# Antibody Fv design against an S24/S26 family peptidase

The target is an S24/S26 family peptidase from Aureispira, possibly a single domain of it: MNNLAFYIQGNSMAPTISNGDMVICRELEPFESIEENELYAIITTSGIVMVKRIQKVRRNGNSQIIQLKLADDNQPEKSAFKIPTCNIRTLLKVEEKLTATA

The starting Fv, numbered sequentially along each chain: VH: EVQLVESGGGVVQPGRSLRLSCAASGFTVSDYGMHWVRQAPGKGPEWVAVIASGRGKTHSADSVKGRFTISRDNSFNTLYLQMNSLGPEDTAVYYCARRRSLLGLGFFSTAFDFWGQGTLVTVSS VL: QSVLTQPPSVSGAPGQRVTISCTGSSSNIGAVNPVHWYQQLPGRAPKLLIFDYSNRHSGVPDRFSGSKSGTSASLAITGLQTEDEAYYYCQSWDSSLRAYVFGGGTKVTVL

In silico complex, binder last:
Amino acid sequence: MNNLAFYIQGNSMAPTISNGDMVICRELEPFESIEENELYAIITTSGIVMVKRIQKVRRNGNSQIIQLKLADDNQPEKSAFKIPTCNIRTLLKVEEKLTATA
Amino acid sequence: EVQLVESGGGVVQPGRSLRLSCAASGFTVSDYGMHWVRQAPGKGPEWVAVIASGRGKTHSADSVKGRFTISRDNSFNTLYLQMNSLGPEDTAVYYCARRRSLLGLGFFSTAFDFWGQGTLVTVSS
Amino acid sequence: QSVLTQPPSVSGAPGQRVTISCTGSSSNIGAVNPVHWYQQLPGRAPKLLIFDYSNRHSGVPDRFSGSKSGTSASLAITGLQTEDEAYYYCQSWDSSLRAYVFGGGTKVTVL
């Protein structure tokens, strides 16, 4: 199983994902659609790892993705920001959440 | 050690079907994008089909769409290619290939880091 | 016809440098999709040499190198050796075709 797991710090994705939860991710093939309003893990070229909801996918004339609009689930309108794909090293689909145990 | 071993090639008449197998060892096939790539005599390789890691979404080249189906059996760690309605244009050596993991490079990985030795399919009347 | 264009052959004496070009279009190399290079010895399967334009795959000698310019990529072999005589293929992803695409191949001959 080629799964990637990340522990979540903070509550930016609450109530969907809470502090201490683990997300399980997978790599995408180039033919796969990136789905708006779904959860993804983003690793930036500077090495920052974040989990966000993709609100919007912007494409050029060759159907290449050039920009993503990302948001936190706890404040989806106020947190929204755009990131060009040249600043993204890796995009992973969030497949599962494992909730922290008490 | 990673190994990929194709089998099931042979000579078939036009319009017939054939199923290719690729036995994998040294890694788990469901962890990688797995591909079929063919090479007609004297020509460069032509990508045929992919099955993605995990859930196993598939995609195939327009030249084989509707005729060829890629699949895998995780319990036998084996990749398959079902080829229907074969024509002379399908004559080639068929390779299974593993997509390189993208971690650390690029938005999507598109390189094939391991290939089998291939199995020859000849469609001849 | 191959989506990526390569010269059909190049040649060089032992110890010399040869360069193989790979020319694409706006939907593959010009779309900043990665380019990869493979060596195919006679009767053998292709073997990954260079991925993502310039990164050598494990076990590949440093006399193999790759580069990019615009809608083209290039493979260079320095210190040419007799065992380098083979076919070399470039490969990328084409966003319009939604397909992995290869060059037609370049035969390297060691004189």
């Amino acid at each position: 199983m080629n799964n990637l797991a990340f522990y979540i710090q903070g509550n930016s994705m609450a109530p969907t994902i809470s502090n201490g939860d683990m997300v399980i991710c997978r790599e995408l093939e180039p033919f796969e659609s990136i789905e708006e309003n779904e959860l993804y893990a983003i690793i930036t070229t500077s090495g920052i790892v974040m989990v966000k909801r993709i609100q919007k996918v912007r494409r050029n004339g060759n159907s290449q993705i050039i920009q993503l609009k990302l948001a936190d689930d706890n404040q989806p309108e106020k947190s929204a920001f755009k990131i060009p794909t040249c600043n993204i090293r890796t995009l992973l689909k969030v497949e599962e959440k494992l909730t922290a145990t008490a | 050690e990673v190994q990929l071993v194709e089998s099931g090639g042979g000579v078939v008449q036009p319009g017939r079907s054939l199923r290719l197998s690729c036995a994998a060892s040294g890694f788990t096939v469901s962890d990688y994008g797995m591909h079929w790539v063919r090479q007609a005599p004297g020509k460069g390789p032509e990508w045929v089909a992919v099955i993605a890691s995990g859930r196993g979404k598939t995609h195939s080249a327009d030249s084989v769409k509707g005729r060829f189906t890629i699949s895998r059996d995780n319990s036998f760690n084996t990749l398959y290619l079902q080829m229907n309605s074969l024509g002379p244009e399908d004559t080639a050596v068929y390779y299974c290939a593993r997509r390189r993991s993208l971690l650390g490079l690029g938005f999507f990985s598109t390189a094939f880091d391991f290939w089998g030795q291939g199995t020859l399919v000849t469609v001849s009347s | 016809q191959s989506v990526l264009t390569q010269p059909p052959s190049v040649s060089g004496a032992p110890g010399q440098r040869v360069t193989i070009s790979c020319t694409g279009s706006s939907s593959n190399i010009g779309a900043v999709n990665p380019v990869h290079w493979y060596q195919q010895l006679p009767g053998r399967a292709p073997k990954l040499l260079i991925f993502d334009y310039s990164n050598r795959h494990s076990g590949v000698p440093d006399r193999f190198s790759g580069s990019k310019s615009g809608t083209s990529a290039s493979l260079a072999i320095t210190g040419l050796q007799t065992e380098d005589e083979a076919y070399y293929y470039c490969q990328s992803w084409d966003s319009s075709l939604r397909a992995y695409v290869f060059g037609g191949g370049t035969k390297v001959t060691v004189l």

Every structure and binding effect described here is predicted by computation, not measured.

## The heavy-chain loops and the target's N-terminal region

The first step substitutes heavy-chain leucine 103 to isoleucine, and the modelled interaction is essentially unchanged. Leucine rests against target Leu4, whereas isoleucine, which branches closer to the backbone, only grazes target Thr90. Heavy-chain Phe107 picks up contact with target Thr85, which may offset the loss. The starting design remains the reference.

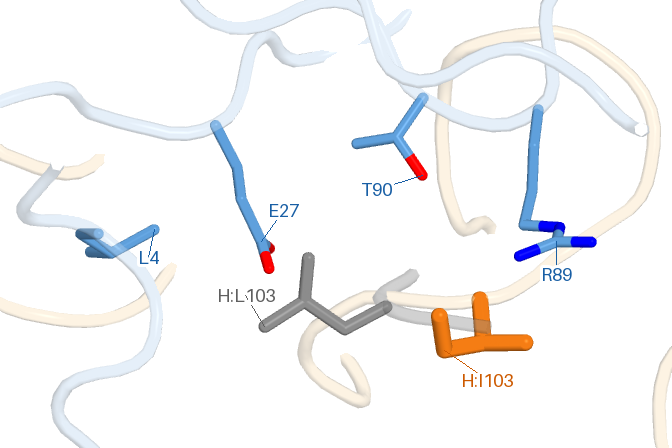
Heavy-chain leucine 103 to isoleucine near target Leu4 and Thr90, with the old side chain gray, the new one orange and target residues blue. Only one of the repeated predictions is pictured each time, with dashes for its possible hydrogen bonds; the text goes by what most predictions agree on, which may be fewer bonds.

Heavy-chain aspartate 31 to leucine, together with heavy-chain leucine 102 to glycine, is favored by the calculation. In CDR-H1, Asp31 lies against target Met1 and Asn2 and hydrogen-bonds to their backbone; Leu31 instead bonds to Asn2 through its own backbone. In CDR-H3, Gly102 gives up side-chain contact with target Glu27 but keeps the backbone hydrogen bond to it. Heavy-chain Ala52, Leu103 and Phe107 gain contacts with target Phe31, Thr90 and Thr85, respectively. The loops may settle more closely, though neither substitution can be credited alone. Both enter the reference.

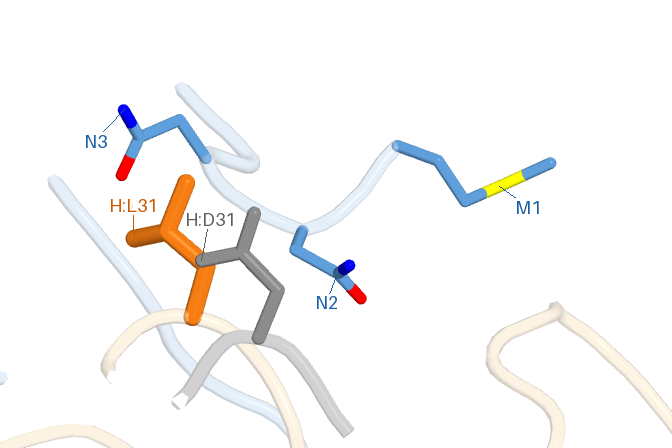
Heavy-chain aspartate 31 to leucine beside target Met1, Asn2 and Asn3.

## The target loop from Glu27 to Glu32

The next step combines heavy-chain tyrosine 32 to isoleucine, lysine 57 to serine and phenylalanine 108 to tryptophan with light-chain asparagine 33 to tyrosine. The modelled interaction gets stronger. Heavy-chain Ile32 drops tyrosine's contact with target Asn2 and only brushes target Glu27 and Glu29. Ser57 stays against target Phe31 and adds a hydrogen bond to target Glu32. The larger ring of Trp108 covers target Leu28, Glu29 and Pro30 as before and also reaches Ile34. Light-chain position 33 has no stable contact in either form. Elsewhere, heavy-chain Ser53 gains a hydrogen bond to the backbone of target Glu27. The contributions cannot be separated, and all four substitutions are carried forward.

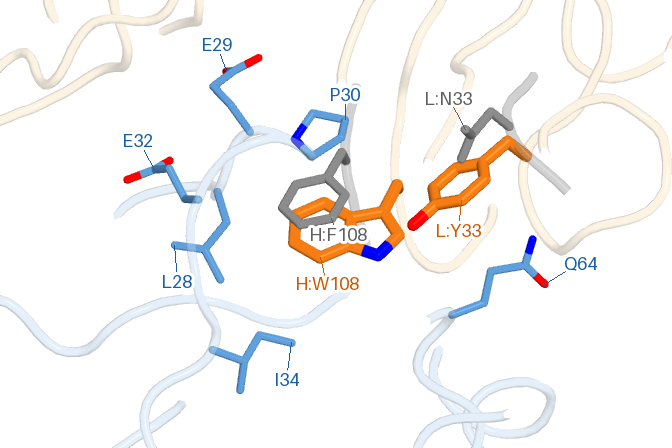
Heavy-chain phenylalanine 108 to tryptophan and light-chain asparagine 33 to tyrosine, with target Leu28, Glu29, Pro30, Ile34 and Gln64.

Heavy-chain serine 53 to arginine, in CDR-H2, is strongly disfavored by the calculation. Arginine trades serine's hydrogen bond for a salt bridge with target Glu27, but also lies against the like-charged target Arg26. Heavy-chain Gly33 and Arg99 lose contacts with target Glu29, and Ser57 leaves target Phe31. The long side chain probably displaces its neighbors at a cost the salt bridge cannot repay, so Ser53 stays.

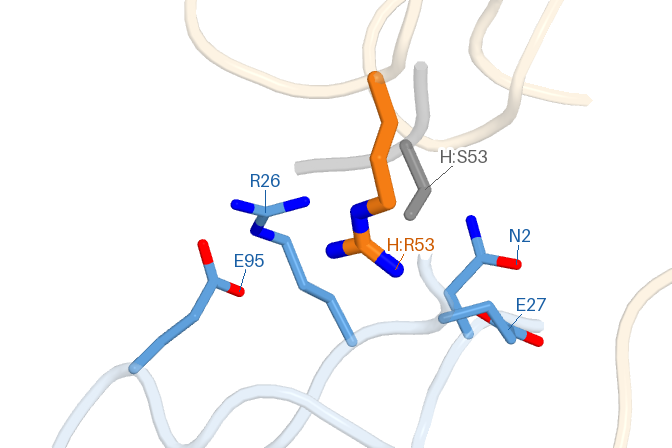
Heavy-chain serine 53 to arginine near target Arg26 and Glu27.

## CDR-L1, CDR-H3 and the surface around target Gln64 and Arg89

With light-chain alanine 31 to glycine, the modelled interaction gets stronger. Removing the methyl group leaves only a faint contact with target Gln64, but light-chain Ser27 now hydrogen-bonds to that residue through its backbone and Val32 rests against it. Heavy-chain Phe107 also gains a backbone-to-backbone hydrogen bond with target Arg89. Glycine's small size and flexibility plausibly let CDR-L1 fit better around the glutamine. This design becomes the reference.

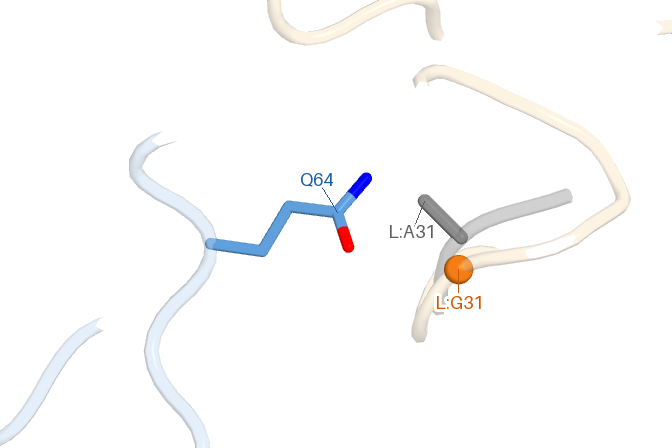
Light-chain alanine 31 to glycine beside target Gln64.

The calculation favors heavy-chain phenylalanine 107 to glutamine. Phenylalanine sits against target Thr85, Ile88 and Leu91 and pairs its backbone with Arg89. Glutamine instead lies along target Thr45 and Arg89 and hydrogen-bonds to the backbone of target Cys86 and Ile88. Heavy-chain Leu103 and Gly104 gain backbone hydrogen bonds to Arg89, and heavy-chain Leu31 reaches target Asn3. An amide can donate hydrogen bonds to exposed carbonyls, which a phenyl ring cannot, and this seems to reseat CDR-H3. Gln107 joins the reference.

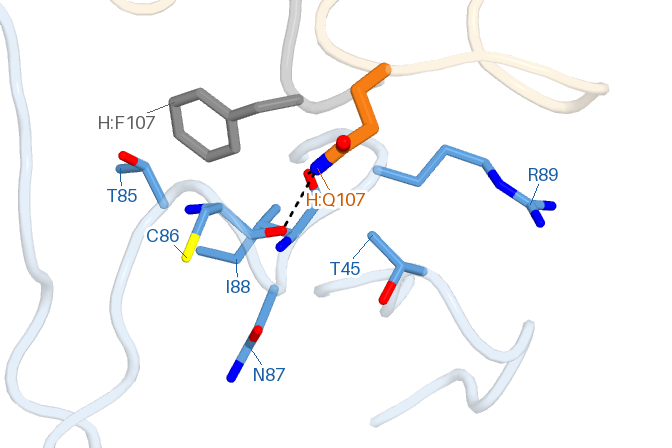
Heavy-chain phenylalanine 107 to glutamine, with the old binder laid onto the new pose, among target Thr45, Cys86, Ile88 and Arg89.

Substituting light-chain valine 32 to tryptophan makes the modelled interaction much weaker. Valine only skims target Gln64, Ile65 and Thr85, while tryptophan presses against the latter two. However, heavy-chain Leu31 loses target Asn2 and Asn3, and Leu103 loses its bond to target Arg89. The bulky ring may shift the whole Fv, and valine is retained.

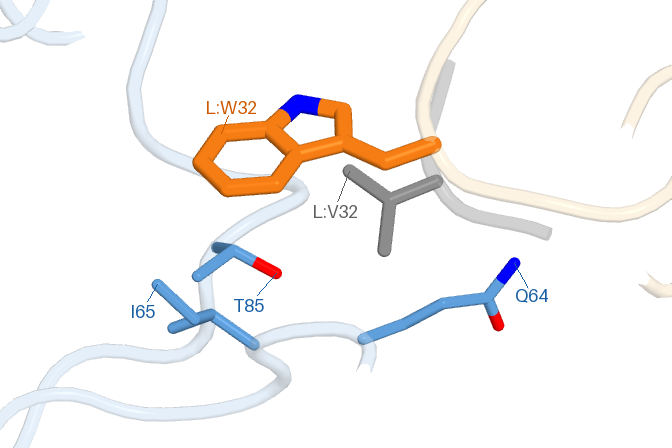
Light-chain valine 32 to tryptophan near target Gln64, Ile65 and Thr85.

Heavy-chain glycine 102 to asparagine with tryptophan 108 to phenylalanine is disfavored by the calculation. Asn102 preserves the backbone bond to target Glu27 and adds contact with target Thr90. In the reference, Trp108 now occupies the patch that Phe107 once held, covering target Thr85, Ile88 and Leu91 and hydrogen-bonding to the backbone of Thr85, Ile88 and Arg89. Phe108 keeps only contact with Ile88, and heavy-chain Leu103 and Gly104 release Arg89. Losing the indole's surface and NH donor is a likely cause, though this step does not isolate it. Neither substitution is kept.

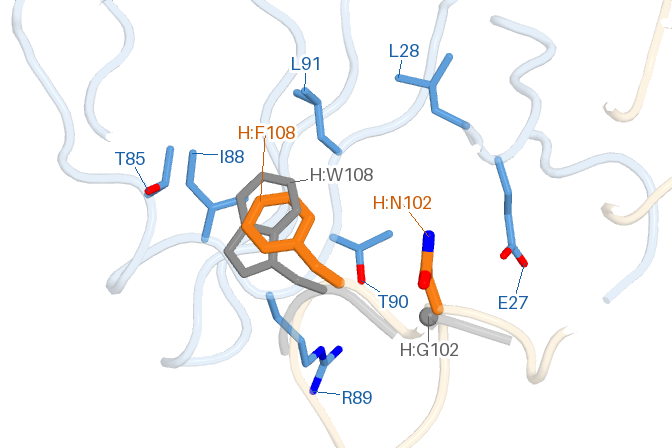
Heavy-chain tryptophan 108 to phenylalanine and glycine 102 to asparagine, with target Glu27, Thr85, Ile88, Arg89, Thr90 and Leu91.

## Heavy-chain contacts around target Glu27 and Glu29

When heavy-chain valine 50 to tyrosine is paired with serine 101 to tyrosine, the modelled interaction gets far weaker. Val50 normally sits against target Glu29 and Phe31, and Ser101 hydrogen-bonds to target Glu27. The variant cannot be placed on the target with confidence, so its contacts are unknown. Crowding by either ring is plausible, and the reference stands.

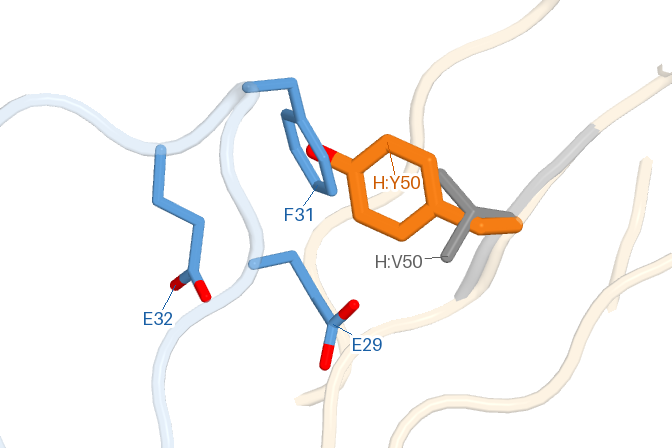
Heavy-chain valine 50 to tyrosine, with the variant laid onto the earlier design's pose, near target Glu29, Phe31 and Glu32.

## CDR-H3 and the light-chain loops

Heavy-chain glutamine 107 to glutamate plus light-chain tyrosine 33 to asparagine weakens the modelled interaction. Glu107 touches target Thr85 and pairs its backbone with target Arg89, but glutamine's bonds to the backbone of target Cys86 and Ile88 disappear. Light-chain Tyr33, which by now rests on target Pro30, gives way to an asparagine that merely grazes target Gln64. Either loss could matter, and both substitutions are dropped.

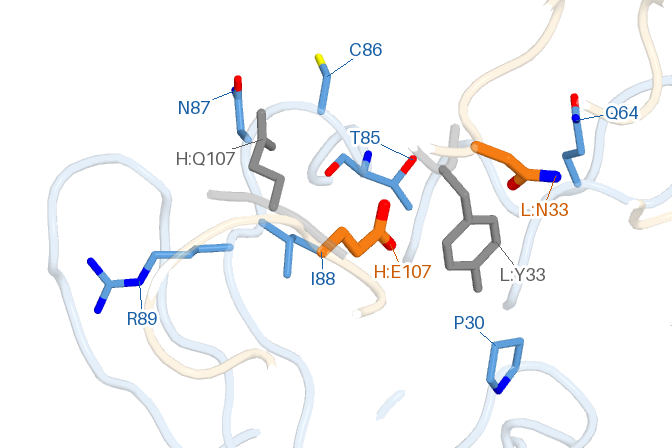
Heavy-chain glutamine 107 to glutamate and light-chain tyrosine 33 to asparagine, with target Pro30, Gln64, Thr85, Cys86, Ile88 and Arg89.

Light-chain serine 96 to glycine, in CDR-L3, is neither favored nor disfavored by the calculation. Serine has only a marginal contact with target Asn62 and glycine has no stable one, so there seems little to lose. The reference keeps serine.

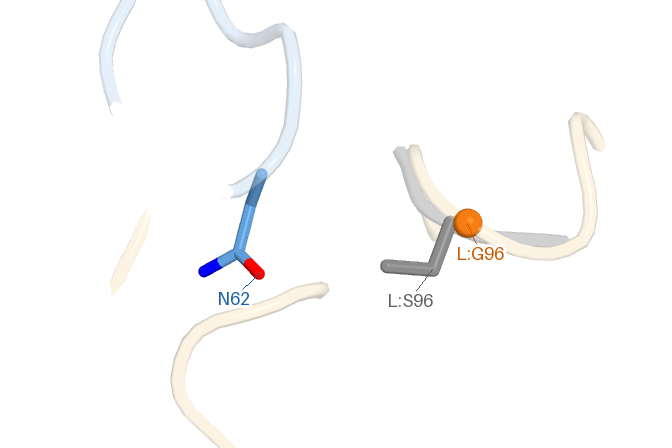
Light-chain serine 96 to glycine near target Asn62.

## CDR-H1 and CDR-H2 near target Arg26

The calculation strongly disfavors heavy-chain leucine 31 to methionine combined with serine 53 to asparagine. Leu31 spans target Met1, Asn2 and Asn3, while methionine touches only Asn2. Asn53 bonds to target Arg26 in place of the Glu27 backbone. As with arginine at position 53, heavy-chain Gly33 loses its bond to target Glu29. This suggests that position 53 has little room, although methionine may share the cost. The reference is unchanged.

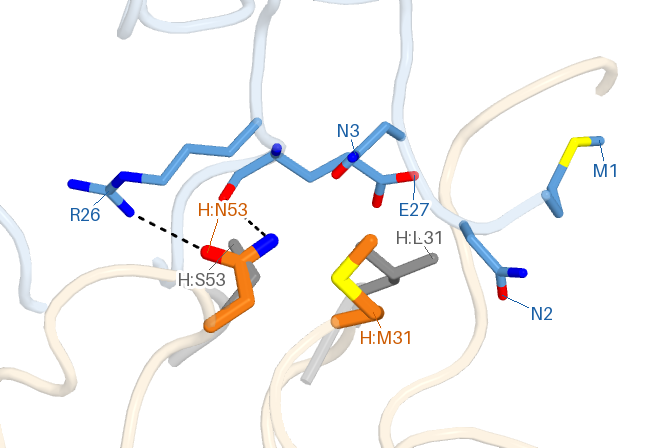
Heavy-chain leucine 31 to methionine and serine 53 to asparagine, with target Met1, Asn2, Asn3, Arg26 and Glu27.

## The CDR-H3 tip and the target loop around Asn62

Heavy-chain glycine 102 to asparagine and glycine 106 to asparagine come together with light-chain glycine 31 to proline and valine 32 to phenylalanine. The modelled interaction gets weaker. The asparagines make much the same contacts as the glycines. Light-chain Pro31 has no stable contact, while Phe32 lies against target Gln64 and Ile66. Heavy-chain Leu103 and Gly104 lose their bonds to target Arg89, and Gln107 leaves target Thr45. Replacing glycines may restrict the loops, but no single cause can be identified. None of these substitutions is kept.

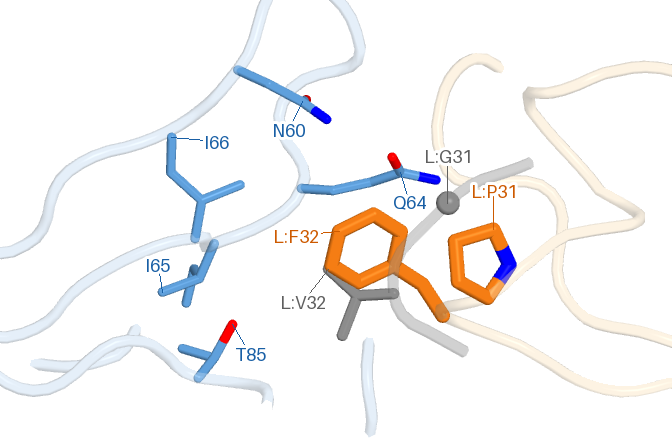
Light-chain valine 32 to phenylalanine and glycine 31 to proline, near target Gln64, Ile65, Ile66 and Thr85.

On its own, heavy-chain glutamine 107 to glutamate is strongly disfavored by the calculation. Glu107 makes no stable target contact, and heavy-chain Leu103 and Gly104 again release target Arg89. Glutamate has nearly the shape of glutamine but cannot donate hydrogen bonds to carbonyls, which points to the amide as the important feature. It is unclear why the penalty is smaller alongside light-chain Asn33. Gln107 stays.

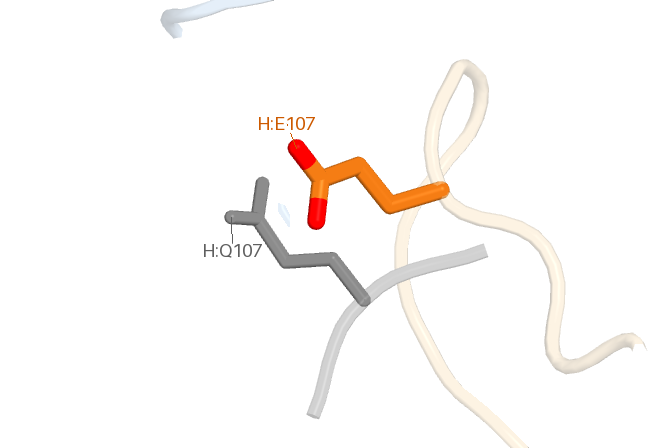
Heavy-chain glutamine 107 to glutamate, with the old binder laid onto the new pose and no target residue close enough to be drawn.

Light-chain serine 96 to leucine leaves the modelled interaction about where it was. Leucine makes fuller contact with target Asn62, and light-chain Val32 meets target Gln64, without a clear benefit. Since glycine is also neutral, this position appears tolerant. Serine remains in the reference.

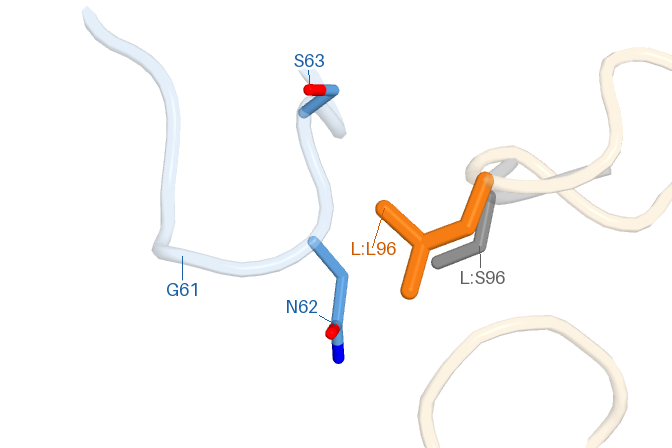
Light-chain serine 96 to leucine near target Gly61, Asn62 and Ser63.

## Charged and polar contacts in both chains

With heavy-chain arginine 99 to histidine, the modelled interaction gets much weaker. Arginine, at the base of CDR-H3, forms salt bridges with target Glu27 and Glu29. Histidine, shorter and mostly uncharged, contacts and hydrogen-bonds only Glu29. Backbone bonds from heavy-chain Gly33, Leu103 and Gly104 also vanish. The acidic pair appears to need a long, positive partner, and Arg99 is retained.

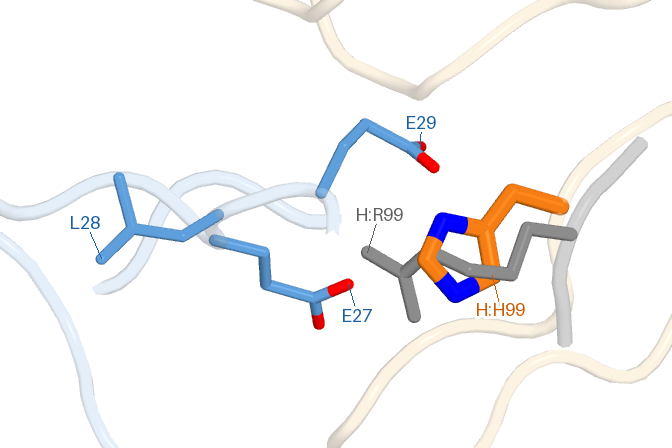
Heavy-chain arginine 99 to histidine beside target Glu27, Leu28 and Glu29.

Light-chain serine 27 to glutamate makes no appreciable difference in the calculation. Both residues hydrogen-bond to target Gln64 through their backbone, which probably explains why the side chain matters little. The reference is not replaced.

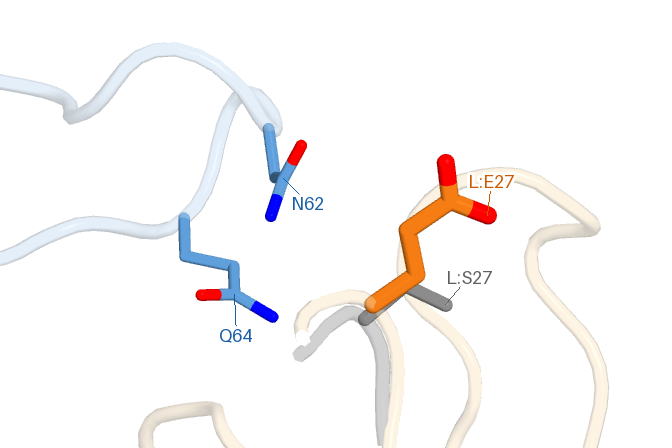
Light-chain serine 27 to glutamate near target Asn62 and Gln64.

Heavy-chain isoleucine 32 to tyrosine, which restores the starting residue, is strongly disfavored by the calculation. Isoleucine only brushes target Glu27 and Glu29, whereas tyrosine hydrogen-bonds to the backbone of target Met1. Yet heavy-chain Leu31 loses Met1, Gly33 loses Glu29, and Leu103 loses target Arg89. Isoleucine seems to help by leaving its neighbors room, and it stays.

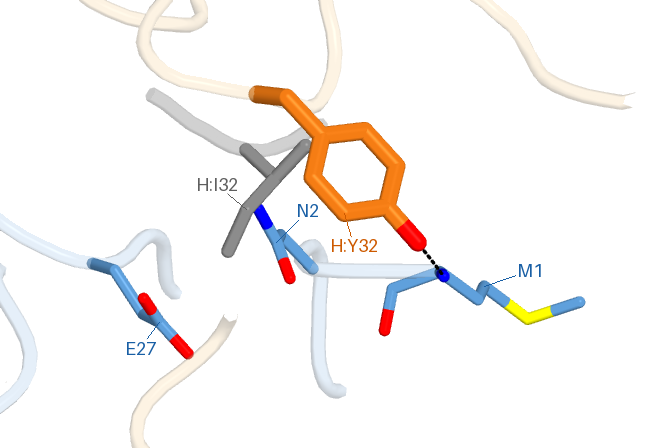
Heavy-chain isoleucine 32 to tyrosine near target Met1, Asn2 and Glu27.

## The resulting design

The best design is the reference established by heavy-chain phenylalanine 107 to glutamine. It carries heavy-chain Leu31, Ile32, Ser57, Gly102, Gln107 and Trp108, with light-chain Gly31 and Tyr33. Its modelled interaction is far stronger than that of the starting design, and its interface is predicted with confidence.

Its sequence is: VH: EVQLVESGGGVVQPGRSLRLSCAASGFTVSLIGMHWVRQAPGKGPEWVAVIASGRGSTHSADSVKGRFTISRDNSFNTLYLQMNSLGPEDTAVYYCARRRSGLGLGQWSTAFDFWGQGTLVTVSS VL: QSVLTQPPSVSGAPGQRVTISCTGSSSNIGGVYPVHWYQQLPGRAPKLLIFDYSNRHSGVPDRFSGSKSGTSASLAITGLQTEDEAYYYCQSWDSSLRAYVFGGGTKVTVL

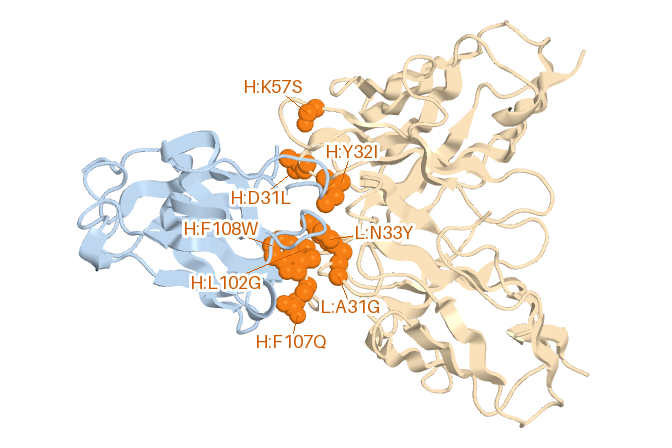
The whole final complex, with the target pale blue, the binder pale orange and side chains that differ from the start as orange spheres.

## What the target wants from a binder

At target Glu27 and Glu29, the predictions favor a long positive side chain, heavy-chain Arg99, supported by hydrogen bonds from the small heavy-chain residues Gly33, Ser53, Ser101 and Gly102. The adjoining target Pro30 and Phe31 are covered by nonpolar and aromatic groups, including heavy-chain Val50 and light-chain Tyr33, Trp93 and Tyr100, though these are not tested individually.

Along target Thr85 to Leu91, the predictions favor hydrogen-bond donors for the exposed backbone, with enough nonpolar surface to cover Ile88 and Leu91. Heavy-chain Gln107 has the clearest support, with Trp108 beside it and the backbone of Leu103 and Gly104 holding target Arg89. Near target Gln64, a compact CDR-L1 with light-chain Gly31 and Val32 is preferred, while light-chain positions 27 and 96 tolerate the substitutions tried.

The predictions argue against glutamate at heavy-chain 107, histidine at heavy-chain 99, and bulky side chains at heavy-chain 32 and 53 or light-chain 32. Those bulky residues make new local contacts, but appear to do so at the expense of the backbone hydrogen bonds that seat the loops on the target.